# Mutations in a minibinder against a Massilia nucleotidyltransferase domain-containing protein

Target sequence: MKPSQALCLYREDLRALALERGLVEVRVFGSTARGEDREDSDLDLLLTVDAAGTLFPAMGFILEAQRRFPGVAIDAVTNIMARPEILNAAMREGFLL

Starting binder sequence: MKAYAFEPLEEGADAKKLKKRLEKFLKKNGITNFTVSERDGHFVAVVDESGLSEEEIEKLEDYTDKLVEKFAKKNNVTSVSMSSNQ

Backbone model:
């Protein structure tokens, strides 16, 4: 299914999971945010973690989300891993989950 | 950087033992700049890409992705990844 369709189905569940895992915020970016997503598009997410720099909350989120929400491919990056151009694109075109 | 998380499919699996297997497997296959940490029954490997060109990073990530797929299948674990690159 398109990532935009997955958001229609799972947005609140993804938001709840993010909070459960201790993420500060989740931002949708890429083709989904631009309204250009296709059936084969990934759901691009910027995962904001706290300043501690640990990846465990973000990786736990991805593991659980893939298990709970089959049918959409999640492509996530954290604010601490992302290259500046990715961060800038997500902030410019993205929207909060 | 490139990160991989692993979760054992079998209940009660020894995550510390699997972590050590991954470390040995990566070293044997030529991956030297990495760390593996374990917490709460799953483990995360982070491959350091410092000092590599974009082309070298792409080749390393392609190779490491294949290694991780092999390891996950052989050891009955689920894996996910996260990259600084898109």
């Amino acid at each position: 299914m398109k990532p935009s369709q997955a958001l229609c189905l799972y947005r609140e569940d993804l938001r709840a999971l993010a909070l459960e895992r201790g993420l500060v915020e989740v931002r949708v970016f890429g083709s989904t945010a631009r309204g250009e997503d296709r059936e084969d598009s990934d759901l691009d997410l910027l995962l904001t973690v706290d300043a501690a720099g640990t990846l465990f909350p973000a990786m736990g989120f991805i593991l659980e989300a893939q298990r709970r929400f089959p049918g959409v491919a999640i492509d996530a990056v954290t604010n601490i891993m992302a290259r500046p151009e990715i961060l800038n694109a997500a902030m410019r075109e993205g929207f909060l989950l | 950087m490139k990160a991989y998380a692993f979760e054992p499919l079998e209940e009660g699996a020894d995550a510390k033992k699997l972590k050590k297997r991954l470390e040995k497997f990566l070293k044997k296959n030529g991956i030297t700049n990495f760390t593996v940490s374990e917490r709460d029954g799953h483990f995360v490997a982070v491959v350091d890409e410092s000092g590599l060109s974009e082309e070298e990073i792409e080749k390393l990530e392609d190779y490491t992705d294949k290694l991780v797929e092999k390891f996950a299948k052989k050891n009955n674990v689920t894996s996910v990844s996260m990259s600084s690159n898109q």

The target is a nucleotidyltransferase domain-containing protein from Massilia, possibly a single domain of it. The site is largely nonpolar. It comprises a helical face bearing Leu55, Phe56, Met59, Ile62 and Leu63, a strand running from Asp75 to Thr78, and the loop residues Phe29, Met81 and Arg83. The 86-residue binder meets this surface with four strands and its two chain ends.

All structures and effects described here come from prediction, and none has been confirmed by experiment. Each step is compared with the working design, meaning the best design up to that point.

## The fourth and first strands

Step 1 puts isoleucine in place of binder Met82, and the variant is far inferior by the score. In the starting design, this fourth-strand methionine bridges the target's helix and strand, touching Met59, Ile62, Ala76, Val77, Thr78 and Met81. The model cannot place the variant on the target with confidence. Isoleucine is equally nonpolar but shorter and branched near the backbone, so the pocket probably needs methionine's reach and flexibility. The starting design is kept.

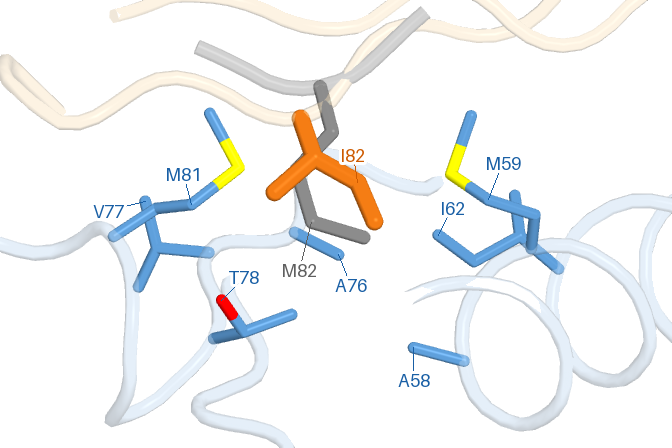
Isoleucine in place of binder Met82 near target Met59, Ile62, Val77 and Met81, with the old side chain in gray, the new one in orange and target residues in blue. In every panel, a dashed line is a polar contact in that particular model; the description keeps to bonds found in a majority of the models.

Step 2 combines lysine in place of Tyr4, serine in place of Ala5 and alanine in place of Ser83. The calculation strongly disfavors the set and yields no reliable complex. Binder Ala5, on the first strand, rests against target Met59 and Leu63, whereas Tyr4 only grazes target Met59, and Ser83 only grazes target Val77 and Met81. A hydroxyl at position 5 may be poorly accommodated between nonpolar side chains, but the three effects cannot be separated.

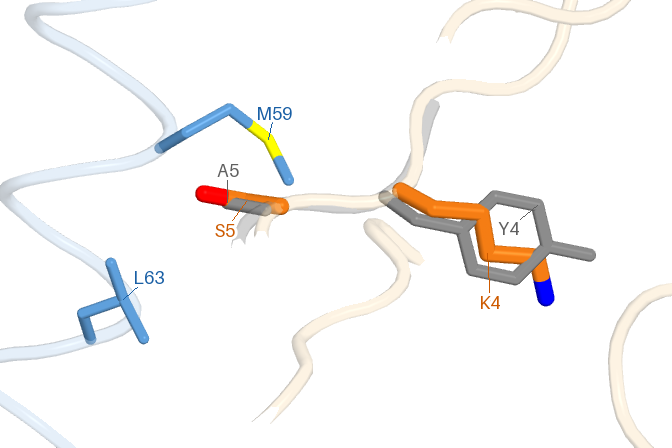
Serine in place of binder Ala5 and lysine in place of Tyr4, overlaid on the earlier design's pose beside target Met59 and Leu63.

## The sheet against the target helix

Step 3 introduces lysine in place of Glu7, glycine in place of Arg39 and isoleucine in place of Val44, and it comes out ahead in the prediction. Binder Lys7 lies against target Leu63, as the glutamate did. Gly39 gives up most of the arginine's contact with target Phe56. Ile44, on the third strand, retains the valine's contacts with target Phe56 and Met59 and also reaches Leu55. Fuller nonpolar packing is a plausible source of the gain, although no mutation is tested alone. All three enter the working design.

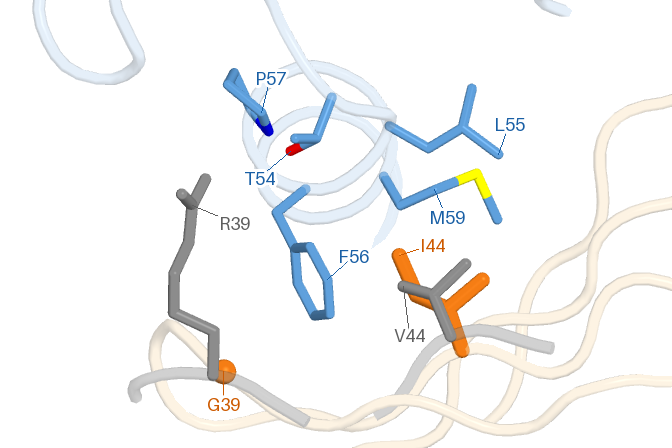
Isoleucine in place of binder Val44 and glycine in place of Arg39, with target Leu55, Phe56 and Met59.

In step 4, isoleucine in place of binder His42 is predicted to be beneficial. Both side chains touch target Phe56 and Leu63 from the third strand, so the difference seems to lie in the character of the contact. An aliphatic group suits these nonpolar partners and avoids burying the polar nitrogens of an imidazole ring. Ile42 is carried forward.

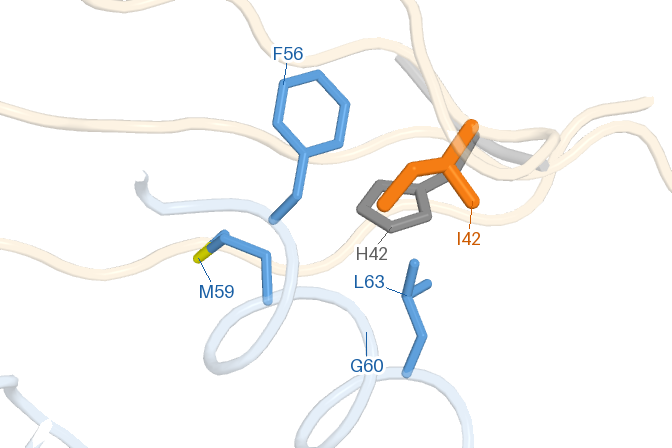
Isoleucine in place of binder His42, beside target Phe56, Met59 and Leu63.

## The margins of the interface

Step 5 joins arginine in place of Tyr4, leucine in place of Val46 and methionine in place of Ser83, giving a variant that is much less likely to bind, by the model. All three binder positions stay marginal: position 4 brushes target Met59, position 46 brushes Leu55, and position 83 adds a faint contact with Ala76 to those with Val77 and Met81. Elsewhere, binder Ala5 loses target Leu63 and binder Met82 loses target Met81. The combination appears to shift how the sheet sits.

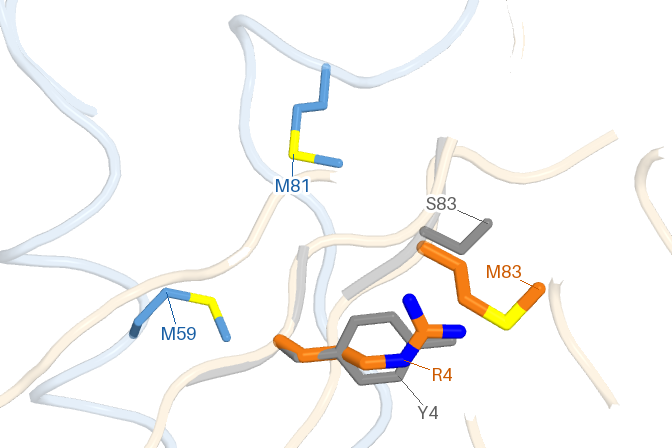
Methionine in place of binder Ser83 and arginine in place of Tyr4, with target Met59 and Met81.

With isoleucine in place of binder Ser84, step 6 falls far behind in the prediction. This residue in the C-terminal loop contacts target Met81 before and after the mutation, but binder Met1 and Met82 both lose their hold on that same methionine. The branched side chain may crowd out its neighbors, so that a seemingly good hydrophobic match costs more than it brings.

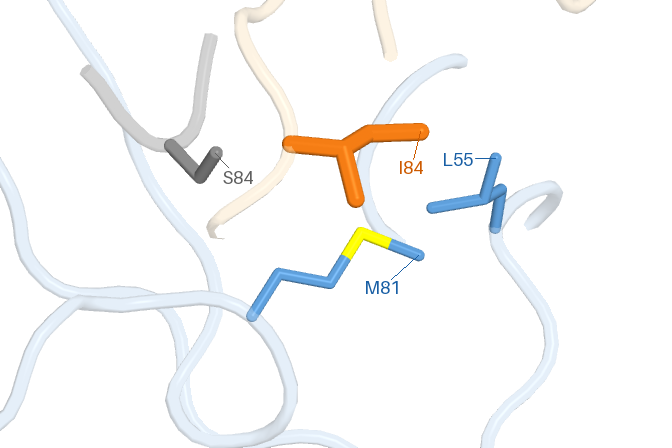
Isoleucine in place of binder Ser84, near target Leu55 and Met81.

Aspartate in place of binder Tyr4, the only mutation in step 7, is inferior by the score. Either residue has just a glancing contact with target Met59, so the interface offers little explanation. Aspartate is generally a poor strand former, and losing the aromatic ring may weaken the first strand, which presents Ala5 to the target.

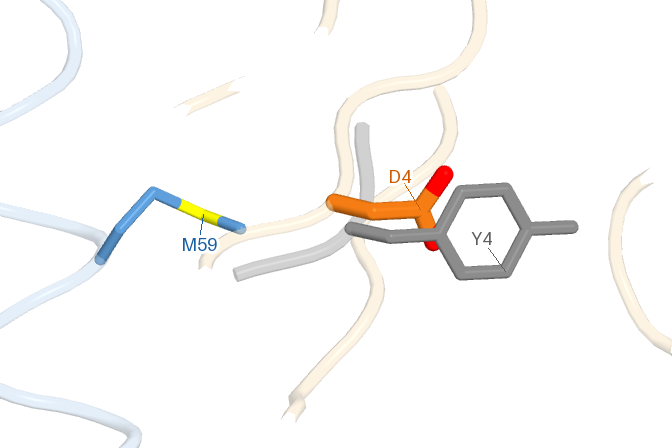
Aspartate in place of binder Tyr4, with target Met59.

Step 8 tests leucine in place of binder Ser83 and is predicted to be strongly deleterious. The serine lightly touches target Val77 and Met81. The leucine instead skims Asp75, Ala76 and Val77 without packing firmly on any of them. These weak contacts do not account for so large an effect, though the substitution might disturb the strand next to binder Met82.

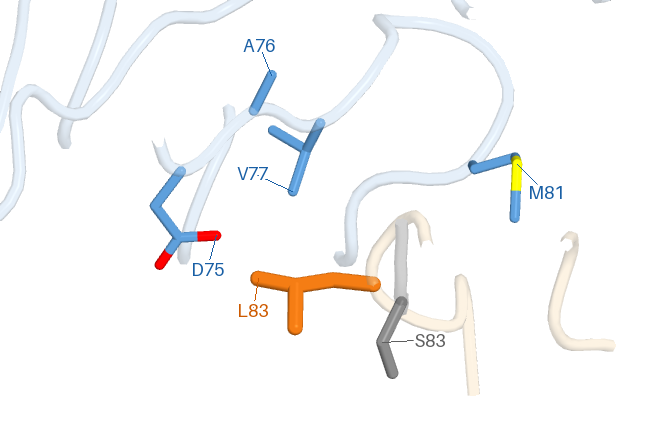
Leucine in place of binder Ser83, alongside target Asp75, Ala76, Val77 and Met81.

## The binder's first helix and loops

Step 9 brings serine in place of Lys16, lysine in place of Thr32 and aspartate in place of Ser50, a set predicted to be roughly neutral. Binder position 16 lies in the first helix and the other two lie in loops. None makes a lasting contact with the target in either version, which is consistent with the lack of effect. The working design remains that of step 4.

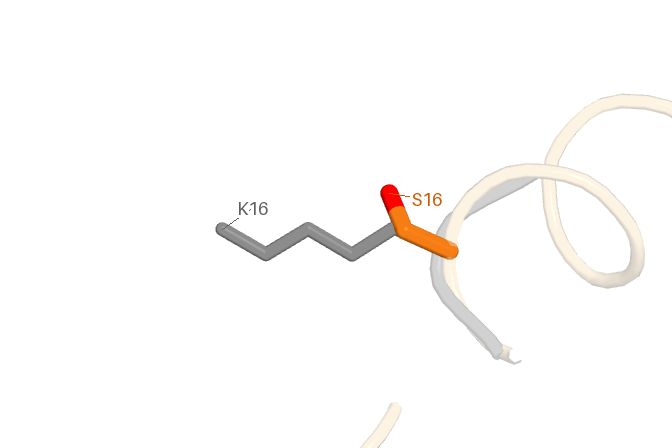
Serine in place of binder Lys16, with no target residue near enough to be shown.

## The face opposite target Phe56, Met59 and Leu63

In step 10, phenylalanine in place of binder Gly39 is disfavored by the calculation. The new ring on the second strand lies against target Phe56, which the glycine scarcely reaches, and binder Gln86 gains a hydrogen bond to the backbone of target Asp75. The added contacts leave the decline unexplained. One possibility is that the ring interferes with how the neighboring binder residues surround target Phe56.

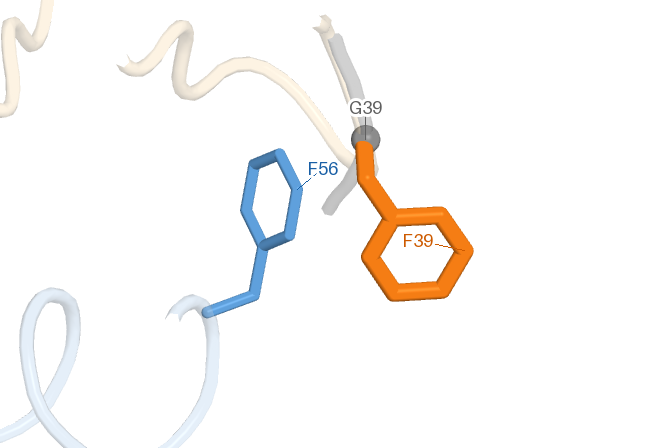
Phenylalanine in place of binder Gly39, next to target Phe56.

Step 11 has glutamine in place of Ala3, tyrosine in place of Ala5 and phenylalanine in place of Ile44. It is far inferior by the score, and no dependable binding arrangement emerges. In the working design, binder Ala3 sits at the fringe of target Leu55, Met59 and Met81, while Ala5 and Ile44 both press on target Met59. Enlarging all three at once probably overfills the space between sheet and helix.

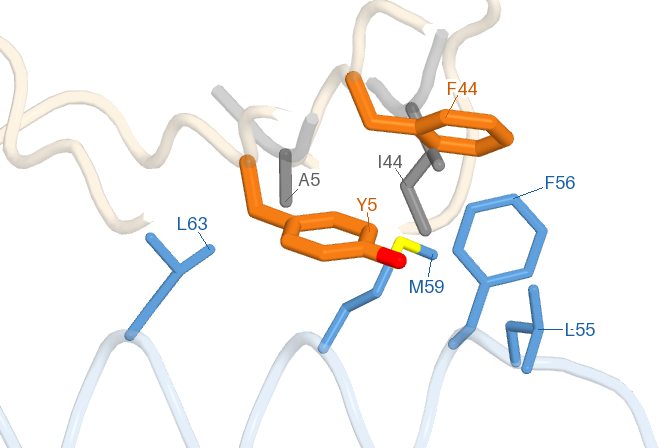
Phenylalanine in place of binder Ile44 and tyrosine in place of Ala5, with target Leu55, Phe56, Met59 and Leu63.

Leucine in place of binder Ile42 leaves step 12 about level with the working design in the prediction. The leucine covers the same target residues, Phe56 and Leu63, although binder Ala5 slips out of contact with target Leu63. Position 42 seems to need an aliphatic group of this size more than a particular branching pattern. Isoleucine is retained.

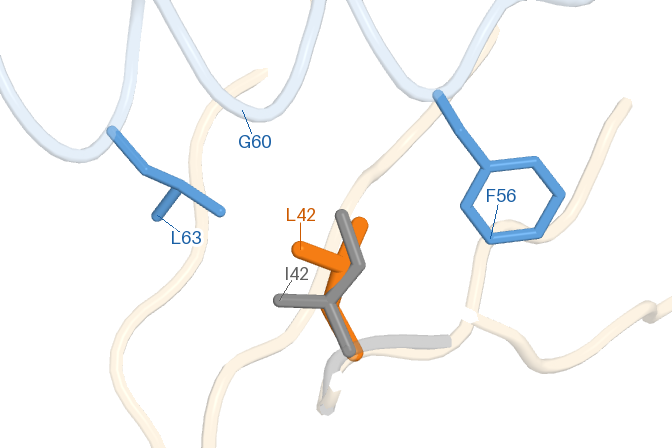
Leucine in place of binder Ile42, near target Phe56, Gly60 and Leu63.

Step 13 combines glutamate in place of Ala5, arginine in place of Ser37 and serine in place of Val80. By the model, this variant is far less likely to bind, and its position on the target is uncertain. Before the mutations, binder Ala5 contacts target Met59 and Leu63, Ser37 contacts Phe56, and Val80 contacts Ile62 and Leu63. Each replacement puts a charged or polar group against a nonpolar surface, where shedding water would be costly, so any of them could contribute.

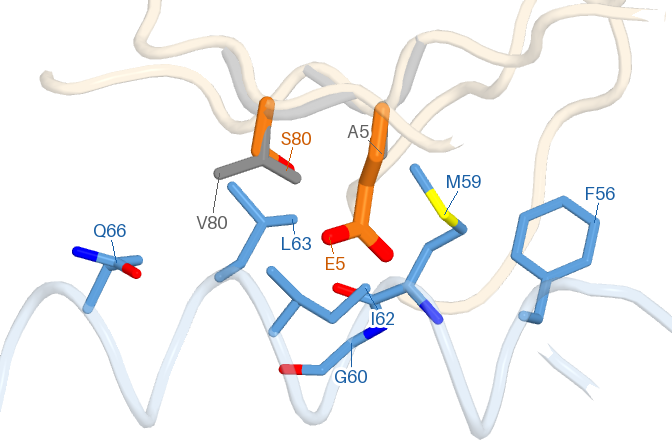
Glutamate in place of binder Ala5 and serine in place of Val80, superimposed on the earlier design's pose with target Phe56, Met59, Ile62 and Leu63.

For step 14, methionine in place of binder Ser81 makes no appreciable difference to the score. Old and new side chains alike only brush target Met59. Strand residues alternate in direction, so this position between binder Val80 and Met82 probably points away from the main contact surface. The mutation is not adopted.

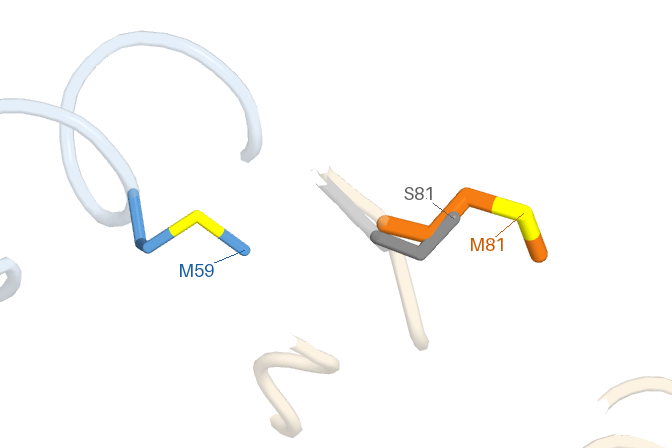
Methionine in place of binder Ser81, with target Met59.

Step 15, leucine in place of binder Ser37, is heavily disfavored by the calculation. Both residues lie against target Phe56 from the second strand, and the leucine finds no further partner. Although leucine normally pairs well with an aromatic ring, there may be room here for only a small side chain. The contacts themselves do not reveal the cause.

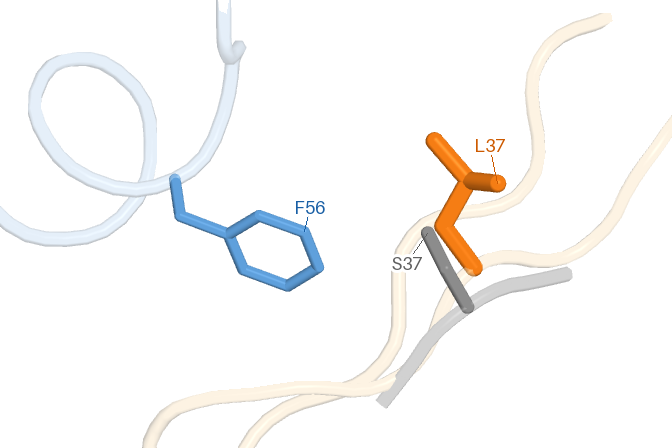
Leucine in place of binder Ser37, beside target Phe56.

Glycine in place of Met1, leucine in place of Ala5 and lysine in place of Glu38 make up step 16, which comes out far behind in the prediction. The model finds no trustworthy placement for the variant. The glycine removes a binder side chain that covers target Met81, and the leucine adds bulk where alanine meets target Met59 and Leu63. Binder Glu38 has only a faint contact with target Phe56. The first two mutations are the likelier causes, but neither is isolated.

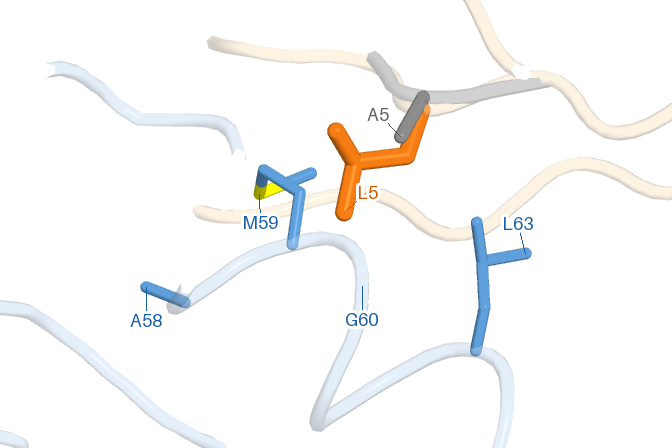
Leucine in place of binder Ala5, overlaid on the earlier design's pose near target Ala58, Met59, Gly60 and Leu63.

Step 17 places phenylalanine in place of Ile42, glutamine in place of Ser79 and phenylalanine in place of Ser84, with an effect predicted to be strongly deleterious. Binder Phe42 keeps target Phe56 and Leu63 and extends to Met59 and Gly60. Gln79 loses the serine's slight contact with target Leu63, and Phe84 still touches target Met81. Since isoleucine at position 84 is strongly disfavored on its own, bulk there may again be responsible, and the effect of Phe42 remains unresolved.

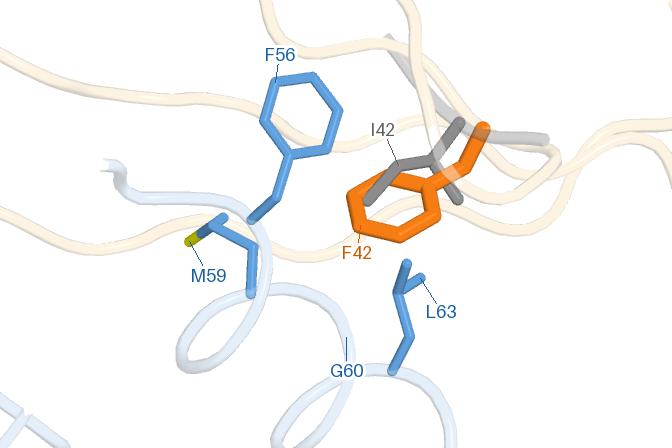
Phenylalanine in place of binder Ile42, with target Phe56, Met59, Gly60 and Leu63.

## The final design and the target's preferences

The best design overall is that of step 4, which differs from the start by Lys7, Gly39, Ile42 and Ile44. It is far superior to the starting design by the score, and its interface is predicted with confidence.

Final binder sequence: MKAYAFKPLEEGADAKKLKKRLEKFLKKNGITNFTVSEGDGIFIAVVDESGLSEEEIEKLEDYTDKLVEKFAKKNNVTSVSMSSNQ

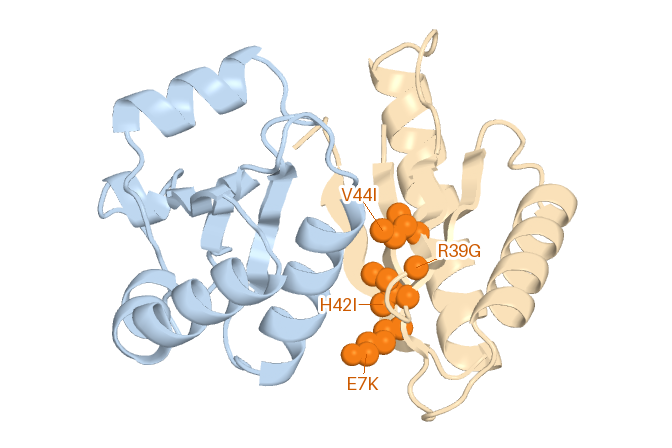
The whole final complex, with the target in pale blue, the binder in pale orange and the side chains that differ from the start as orange spheres.

The predictions favor a closely fitting, mostly nonpolar sheet laid across the target helix. Binder position 42 is best served by isoleucine or leucine against target Phe56 and Leu63. Isoleucine at 44 covers target Leu55, Phe56 and Met59, although its benefit is seen only together with Lys7 and Gly39. At position 82, the calculation strongly prefers methionine to isoleucine for spanning target Met59, Ala76, Val77, Thr78 and Met81.

The remaining contacts come from binder Val80 on target Ile62 and Leu63, Lys7 on Leu63, and Met1 on Met81. Binder Gln86 rests on target Val77 and forms hydrogen bonds with Asp75 and the backbone of Ala76. None of these binder residues is varied alone, so their requirements are less certain.

Around these contacts, the predictions favor small residues: serine at binder positions 37, 83 and 84, glycine at 39, and probably alanine at 5, whose replacements all come with other mutations. They argue against bulky side chains at these positions, against aspartate at position 4 and, more tentatively, against new polar groups at positions 5 and 80. Added hydrophobicity is favored where it appears to fit the available space, and extra contacts alone do not ensure stronger predicted binding.